The starting design is a 114-residue nanobody directed at a bacterial DUF952 domain-containing protein.

Target: MPADIRPDKTYVFHFCRQKDWENAIETGRYHGSELDQRDGFIHFSTAGQVRETAALHLEGIQDLVLLQIEADSLGDALKWEPSRGGILFPHLYGALHIDQVIAAYPLQLDEAGQHIFPDLGQ

Starting nanobody: QVQLVESGGGLVQAGGSLRLSCAASGSTSSIAIMGWYRQAPGKQRELVAAINRSGRTVYADSVKGRFTLSRDNAKNTVYLQMNSLKPEDTAVYYCNVQTRRFYWGQGTQVTVSS

Here is the predicted structure of the unmutated complex.
């Protein structure tokens, strides 16, 4: 079908604490942070959004893991909604099943206390 | 605890092929992600490829089309088929296995000569 003719996949990213990811592996599902659960959806970022999100909300946190998910695996539960600055962010209405995650990157801090990101492929 | 056994590294001529394997044993009932990272001298360790339990993969841009990652869930083993190797692929390759904890192999040297 024409919709499947793409050279690259679209990815979305989520920051979680390492203990929360480890627990999700054991239970099979990740339900989001306390904030995510309060808001009623899991907050995601695009590759272009991850650095600002970390700088604004996660500065200095040493036990972060960046989860990488193919957007199409999330189906209709993934909504693109205005948030910070009126810009669209991906929001997942529902739990994240661990088999939807294709990579998990432990994030280190640089000398200035900023998170070092891997090459995110975009 | 999980133990990792890596094999398949070595010296190969540019354009050649190698196949790395990494077998996980021990407490392996909940392995979510298996994959390979590499580190060349003076560089940061970088992801090469990762695969989850359902077989979905991600590859570094520099290896797409040349490397293929596969996973045998019954053997808890991940394989990296490396084709069309280039001198730039020279690095120590580390297996990574993610369960409740992150496990790293000891590394295997891959050297690609021109």
């Amino acid at each position: 079908m024409p919709a499947d003719i793409r050279p690259d996949k679209t990815y979305v990213f989520h920051f979680c604490r390492q203990k929360d990811w480890e627990n999700a592996i054991e239970t099979g599902r990740y339900h989001g942070s306390e904030l995510d659960q309060r808001d009623g959806f899991i907050h995601f970022s695009t590759a272009g959004q991850v650095r600002e999100t970390a700088a604004l909300h996660l500065e200095g946190i040493q036990d972060l893991v960046l989860l990488q998910i193919e957007a199409d695996s999330l189906g209709d539960a993934l909504k693109w909604e205005p948030s910070r600055g009126g810009i669209l962010f991906p929001h997942l209405y529902g739990a994240l099943h661990i088999d939807q995650v294709i990579a998990a990157y432990p994030l280190q801090l640089d000398e200035a206390g900023q998170h070092i990101f891997p090459d995110l492929g975009q | 605890q999980v133990q990792l056994v890596e094999s398949g590294g070595g010296l190969v001529q540019a354009g050649g092929s190698l196949r790395l394997s990494c077998a996980a044993s021990g407490s392996t009932s909940s392995i979510a992600i298996m994959g390979w990272y590499r580190q060349a001298p003076g560089k940061q360790r970088e992801l090469v490829a990762a695969i989850n339990r359902s077989g979905r993969t991600v590859y570094a841009d520099s290896v797409k089309g040349r490397f293929t990652l596969s996973r045998d869930n019954a053997k808890n083993t991940v394989y990296l088929q490396m084709n069309s190797l280039k001198p730039e692929d020279t690095a120590v390759y580390y297996c990574n296995v993610q369960t409740r904890r992150f496990y790293w192999g000891q590394g295997t040297q891959v050297t690609v000569s021109s």

Residues are numbered sequentially along each chain, not by an antibody scheme. The nanobody lies across a target strand running from I102 to P106 and reaches the helices nearby. Its CDR2 meets the target around D99 to I102, CDR1 touches I25, V101 and A103, and CDR3 spans W21, E26, A104 and P106. Framework residue L47 rests against target Y105.

All structures and outcomes here come from computation, and no affinity has been measured. Each step is compared with the incumbent, the best design up to that point.

## Step 1: S30H and T57D

Binder S30 in CDR1 only grazes target I25, and T57 in CDR2 lies loosely beside K9, Y11, E70 and I102. With both replaced, predicted binding is improved, and the variant becomes the incumbent. H30 reaches target E26, while D57 forms a salt bridge and a backbone hydrogen bond with K9. Either the longer side chain or the charge pairing could account for the gain.

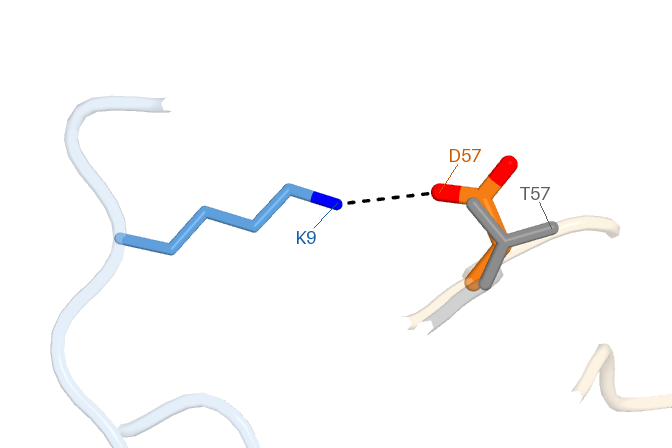
T57D beside target K9, with the old side chain in gray, the new one in orange and target residues in blue. Dashes in these pictures mark polar contacts in a single prediction; the discussion ignores those that don't recur across predictions.

## Step 2: A50R, N52G and R100S

In CDR2, A50 sits lightly over target I102 and A103, and N52 touches I102 while hydrogen bonding to the backbone of D99 and V101. In CDR3, R100 forms a salt bridge with target E26. The combination is predicted to be strongly deleterious and is discarded. The variant cannot be placed reliably on the target. It removes the side chains behind those polar bonds and puts a large charged group over a nonpolar patch, any of which might be responsible.

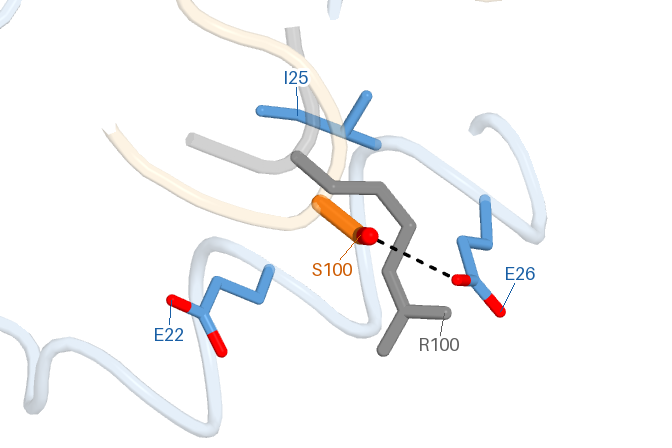
R100S with target E22, I25 and E26.

## Step 3: S54A

CDR2 residue S54 makes marginal contact with target D99. Predicted binding is essentially unchanged by alanine, so the incumbent stays. A54 is equally peripheral, suggesting that the serine hydroxyl contributes little.

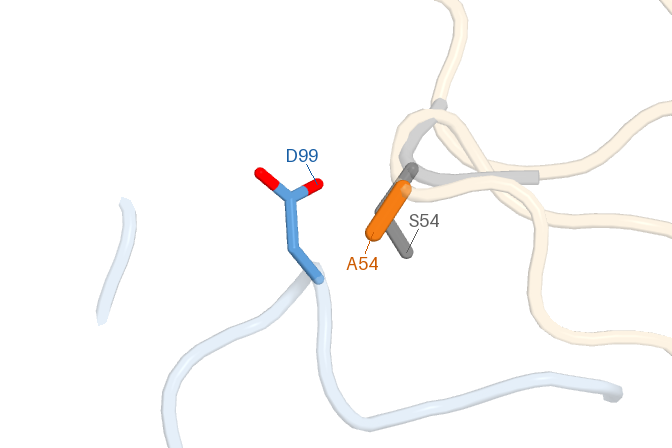
S54A next to target D99.

## Step 4: I33L

In CDR1, I33 sits against target V101, I102 and A103. Exchanging it for its isomer reduces predicted binding, and isoleucine is kept. L33 touches the same residues, but binder N52 loses its contact with target I102. Leucine branches one carbon farther from the backbone, so shape probably matters here as well as hydrophobicity.

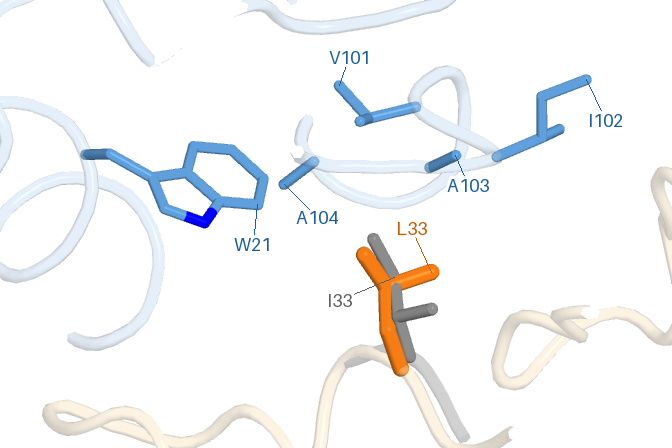
I33L with target W21 and V101 to A104.

## Step 5: I51P and S54N

These CDR2 residues are both at the margin of the interface, I51 near target I102 and S54 near D99. Predicted binding is sharply reduced, and the pair is rejected. No dependable binding mode emerges. Proline lacks a backbone NH and could distort the segment that presents binder N52, although an effect of N54 cannot be excluded.

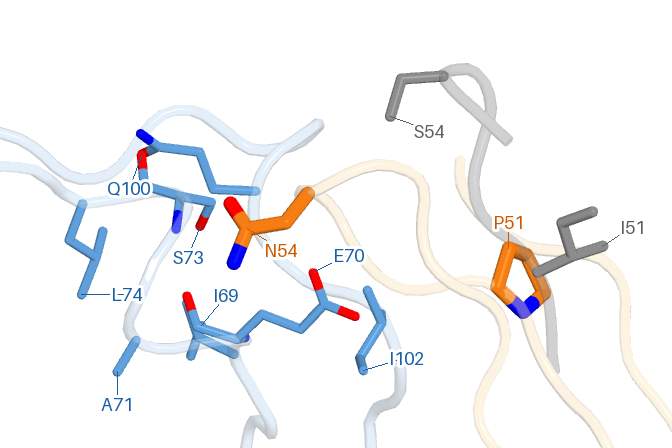
I51P and S54N, laid onto the incumbent's pose, near target residues including E70, S73, Q100 and I102.

## Step 6: F102W

The ring of CDR3 residue F102 contacts target W21, A104 and P106. The substitution is predicted to be neutral and is not adopted. W102 keeps A104 and P106 but leaves W21, and binder Q98 loses its hydrogen bond to the A104 backbone. The site appears to accommodate a larger ring without benefiting from it.

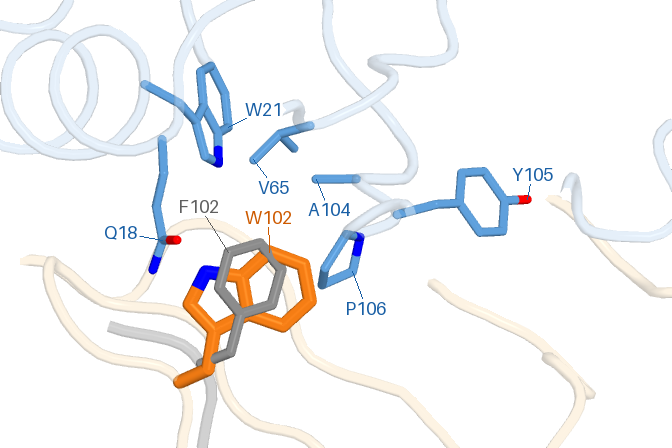
F102W among target residues including W21, V65, A104 and P106.

## Step 7: S54A, R56S and T99A

In CDR2, S54 skims target D99, while R56 forms a salt bridge with E70 and lies against S73 and I102. In CDR3, T99 is just within reach of target I25. Together the substitutions greatly improve predicted binding, and all three enter the incumbent.

A54 remains peripheral, and S56 keeps only a faint contact with target I102. In CDR3, A99 and R100 gain backbone hydrogen bonds to target W21 and Q18, respectively, and Q98 settles against A104. Binder H30 now meets I25, which A32 leaves, and N52 loses its I102 contact. Smaller side chains may let CDR3 seat more closely, outweighing the lost salt bridge. S54A was neutral alone, which points toward R56S or T99A without separating them.

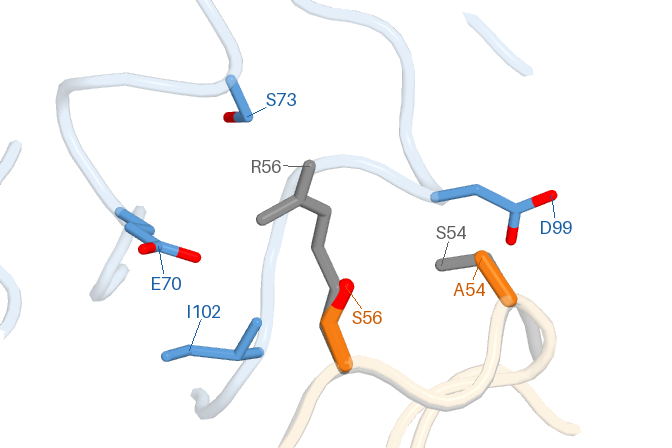
R56S and S54A with target E70, S73, D99 and I102.

## Step 8: Q98V

CDR3 residue Q98 rests on target A104 and hydrogen bonds to its backbone. Valine here is predicted to be beneficial and is carried forward. V98 lies against target W21, and binder F102 trades W21 for V65. A compact nonpolar group probably suits the tryptophan ring better than a polar amide does. The gain comes despite losing both the Q98 hydrogen bond and the salt bridge from binder D57 to target K9.

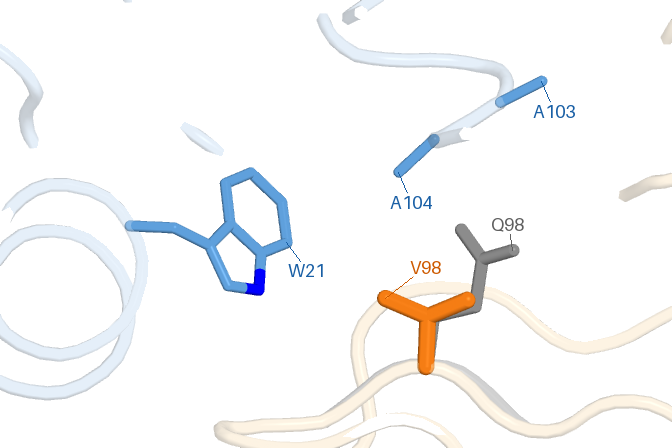
Q98V with target W21, A103 and A104.

## Step 9: S56G

In the incumbent, CDR2 residue S56 touches target I102. Removing its side chain leaves predicted binding about the same, and serine stays. G56 has little contact with I102, while binder D57 regains its salt bridge to K9. These shifts may offset each other, or both may be minor.

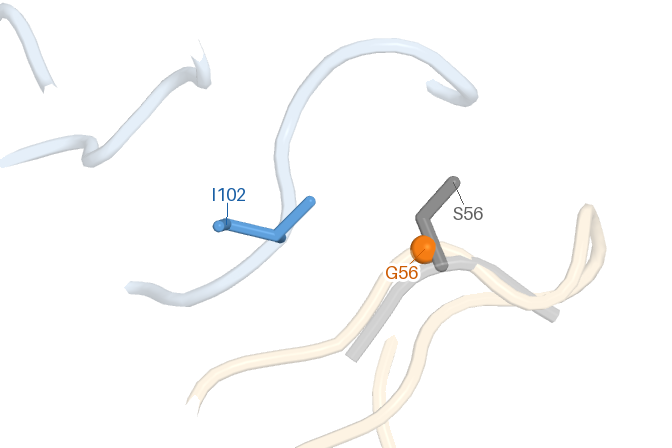
S56G beside target I102.

## Step 10: V58I

V58 in CDR2 lies against target Y11 and I102. A neutral effect is predicted for isoleucine, and the incumbent stands. I58 has the same partners, so valine seems already large enough for this hydrophobic contact.

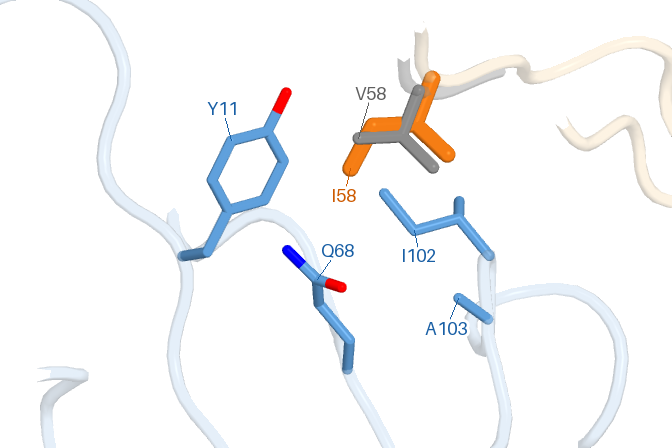
V58I with target Y11, Q68, I102 and A103.

## Step 11: H30M, I33D and N52W

Binder H30 contacts target I25, I33 covers V101 to A103, and N52 hydrogen bonds to the backbone of D99 and V101. Predicted binding is heavily reduced, and none of the substitutions is kept. The model finds no convincing arrangement for the complex. Burying aspartate against nonpolar residues is likely costly, as is replacing a small amide with tryptophan, but the individual effects are unresolved.

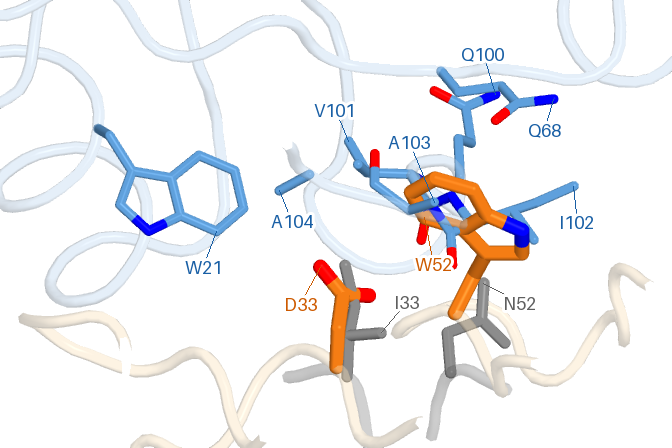
N52W and I33D, laid onto the incumbent's pose, near target residues including W21 and Q100 to A104.

## Step 12: N52Q

This substitution lengthens the CDR2 side chain that bonds to the backbone of target D99 and V101 by one methylene. It is predicted to be severely deleterious, and N52 is retained. Although the amide is preserved, the variant has no reliable docked position. Hydrogen bonds to a backbone demand precise distances and angles, and glutamine probably overshoots. This also makes position 52 a plausible contributor in steps 2 and 11.

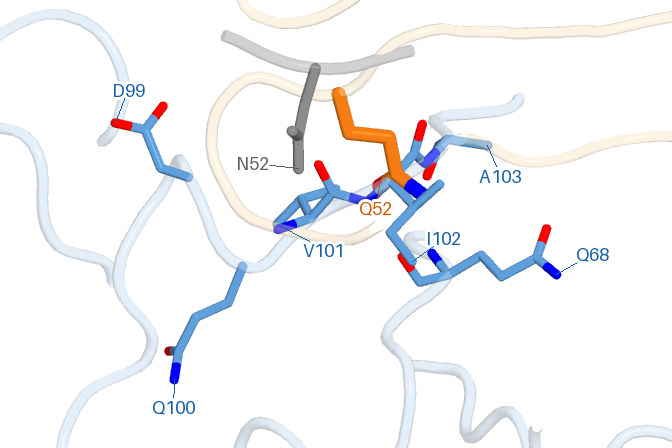
N52Q, laid onto the incumbent's pose, near target Q68 and D99 to A103.

## Step 13: I33P, S56K and R100M

Binder I33 contacts target V101 to A103, and S56 contacts I102. R100 forms salt bridges with target E22 and E26, lies along I25 and has a backbone hydrogen bond to Q18. The three changes produce a large reduction in predicted binding and are dropped.

P33 keeps the same neighbors, K56 pairs with target E70, and D57 again pairs with K9. M100 preserves the backbone bond and lies along the helix but cannot form salt bridges. That loss, proline's constraint on CDR1 or the return of a long side chain at 56 could each contribute.

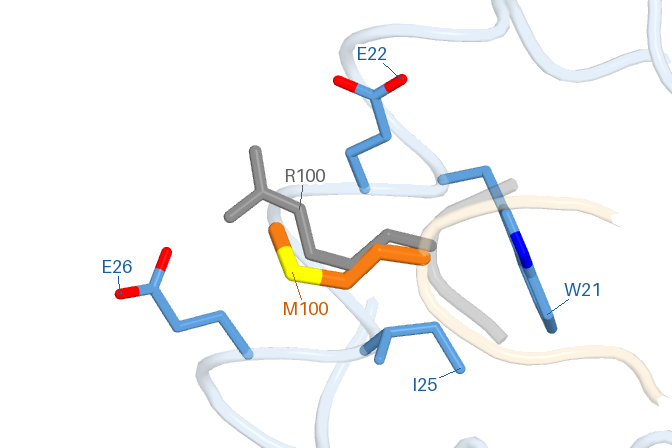
R100M with target W21, E22, I25 and E26.

## Step 14: R100K

The CDR3 arginine that pairs with target E22 and E26 is now replaced on its own. Predicted binding is effectively unchanged, and R100 remains. K100 keeps the E26 salt bridge, the backbone bond to Q18 and contact with I25, and touches E22 without pairing with it. Either long, positive side chain appears to suit this acidic helix face.

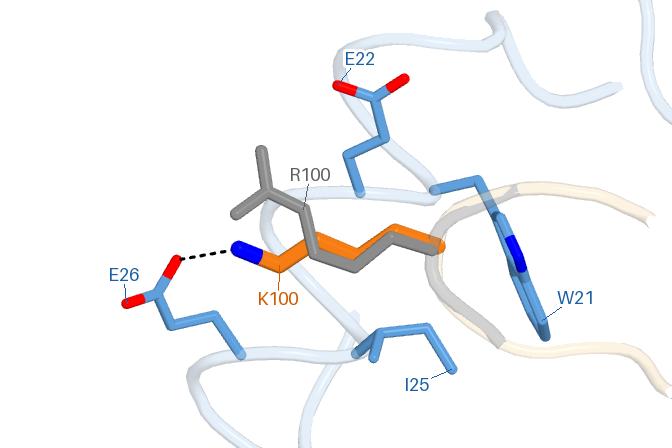
R100K with target W21, E22, I25 and E26.

## Step 15: H30I and A50M

H30 in CDR1 rests against target I25, and A50 in CDR2 only brushes I102 and A103. The pair is predicted to be neutral and is not taken forward. I30 maintains the I25 contact and M50 reaches A103, while binder R100 loses its I25 contact and its salt bridge to E22. The added nonpolar surface seems tolerated, though gains and losses may cancel.

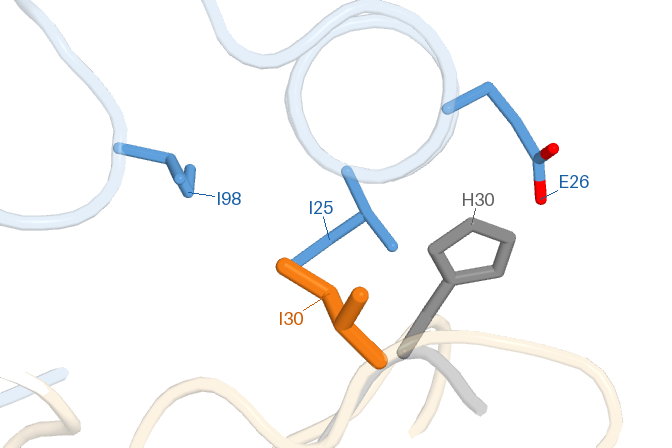
H30I with target I25, E26 and I98.

## Step 16: I33M, R101H and F102Y

Binder I33 sits over target V101 to A103. In CDR3, R101 forms a salt bridge with target E22, and F102 contacts V65, A104 and P106. Predicted binding is markedly reduced, leaving the incumbent in place. The modelled complex is too uncertain to assign contacts. Possible causes include the loss of branching at 33, histidine's weak charge beside E22 and a new hydroxyl on a nonpolar patch.

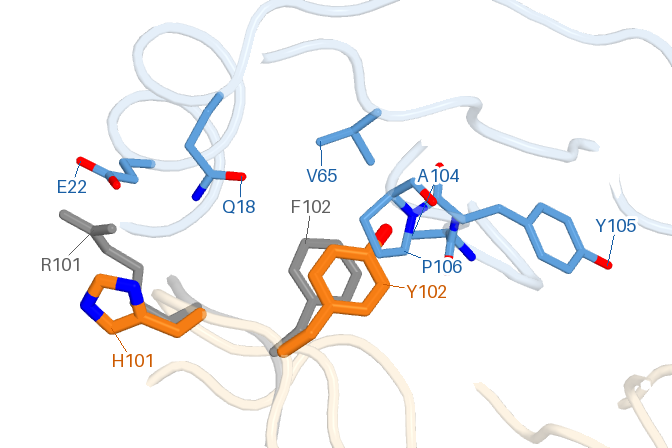
F102Y and R101H, laid onto the incumbent's pose, near target residues including E22, V65, A104 and P106.

## Step 17: I33F and V98A

These substitutions enlarge the CDR1 residue over target V101 to A103 and shorten the CDR3 residue against W21. The change is predicted to be highly deleterious and is set aside.

F33 extends to target A104, while A98 nearly loses W21. Binder H30, A32 and Y37 gain contacts with target D99, W21 and A104, respectively. However, N52 loses its hydrogen bond to V101, and R100 loses its bond to Q18 and its close fit against E26. The nanobody appears to shift, and the new contacts do not compensate.

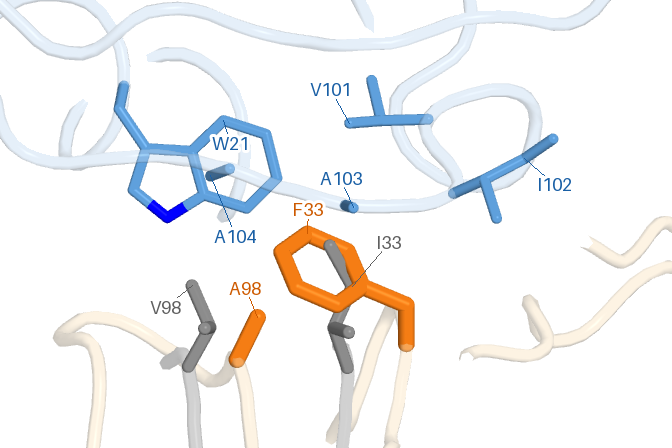
I33F and V98A with target W21 and V101 to A104.

## Step 18: I33V and A50F

Binder I33 touches target V101, I102 and A103, and A50 lies at the fringe of the latter two. Predicted binding is reduced, so neither substitution is retained. V33 no longer reaches V101, F50 rests on A103, and binder D57 recovers its salt bridge to K9. Valine may underfill the site, or phenylalanine may crowd it.

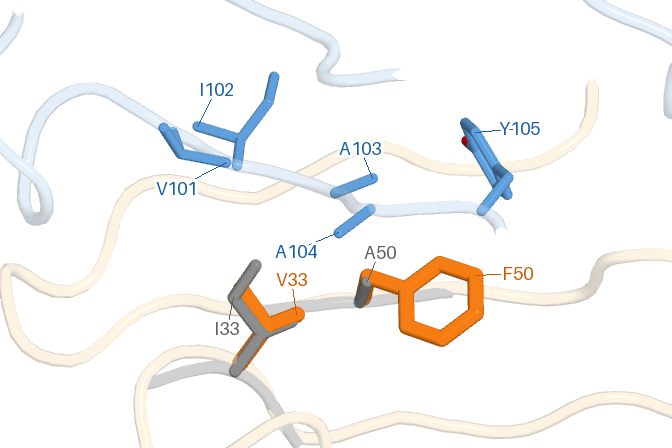
I33V and A50F with target V101 to Y105.

## The final design

The best design is the incumbent from step 8, carrying S30H, S54A, R56S, T57D, Q98V and T99A. Its interface is modelled with confidence, and predicted binding is greatly improved over the start. Besides the CDR contacts, framework Y37 and L47 lie against target Y105, and Q44 hydrogen bonds to the backbone of F117.

Final nanobody: QVQLVESGGGLVQAGGSLRLSCAASGSTSHIAIMGWYRQAPGKQRELVAAINRAGSDVYADSVKGRFTLSRDNAKNTVYLQMNSLKPEDTAVYYCNVVARRFYWGQGTQVTVSS

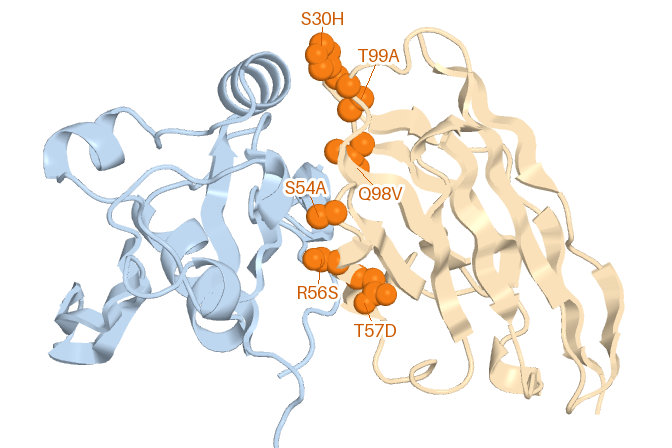
The final complex, with the target in pale blue, the binder in pale orange and side chains that differ from the start as orange spheres.

## What the target asks of a binder

The predictions favor a close fit at target D99 to A103, with asparagine at binder position 52 to bond to the backbone and isoleucine at 33 to cover the nonpolar surface. Even N52Q and I33L reduce predicted binding, as does every combination that alters either position.

In CDR3, they favor valine over glutamine at 98, against target W21, and a large aromatic ring at 102, over A104 and P106. Arginine or lysine at 100 suits the acidic helix face at E22 and E26, which R101 also engages. Small residues at 56 and 99 are favored as a set, and valine or isoleucine serves at 58. Positions 30 and 54 appear more permissive.

Changes to avoid are those that disturb 33 or 52 and, on the weaker evidence of combined substitutions, proline at 51, arginine at 50 or loss of positive charge at 100 and 101. Extra salt bridges to target K9 or E70 do not reliably improve predicted binding and are a poor trade for the fit at these central positions.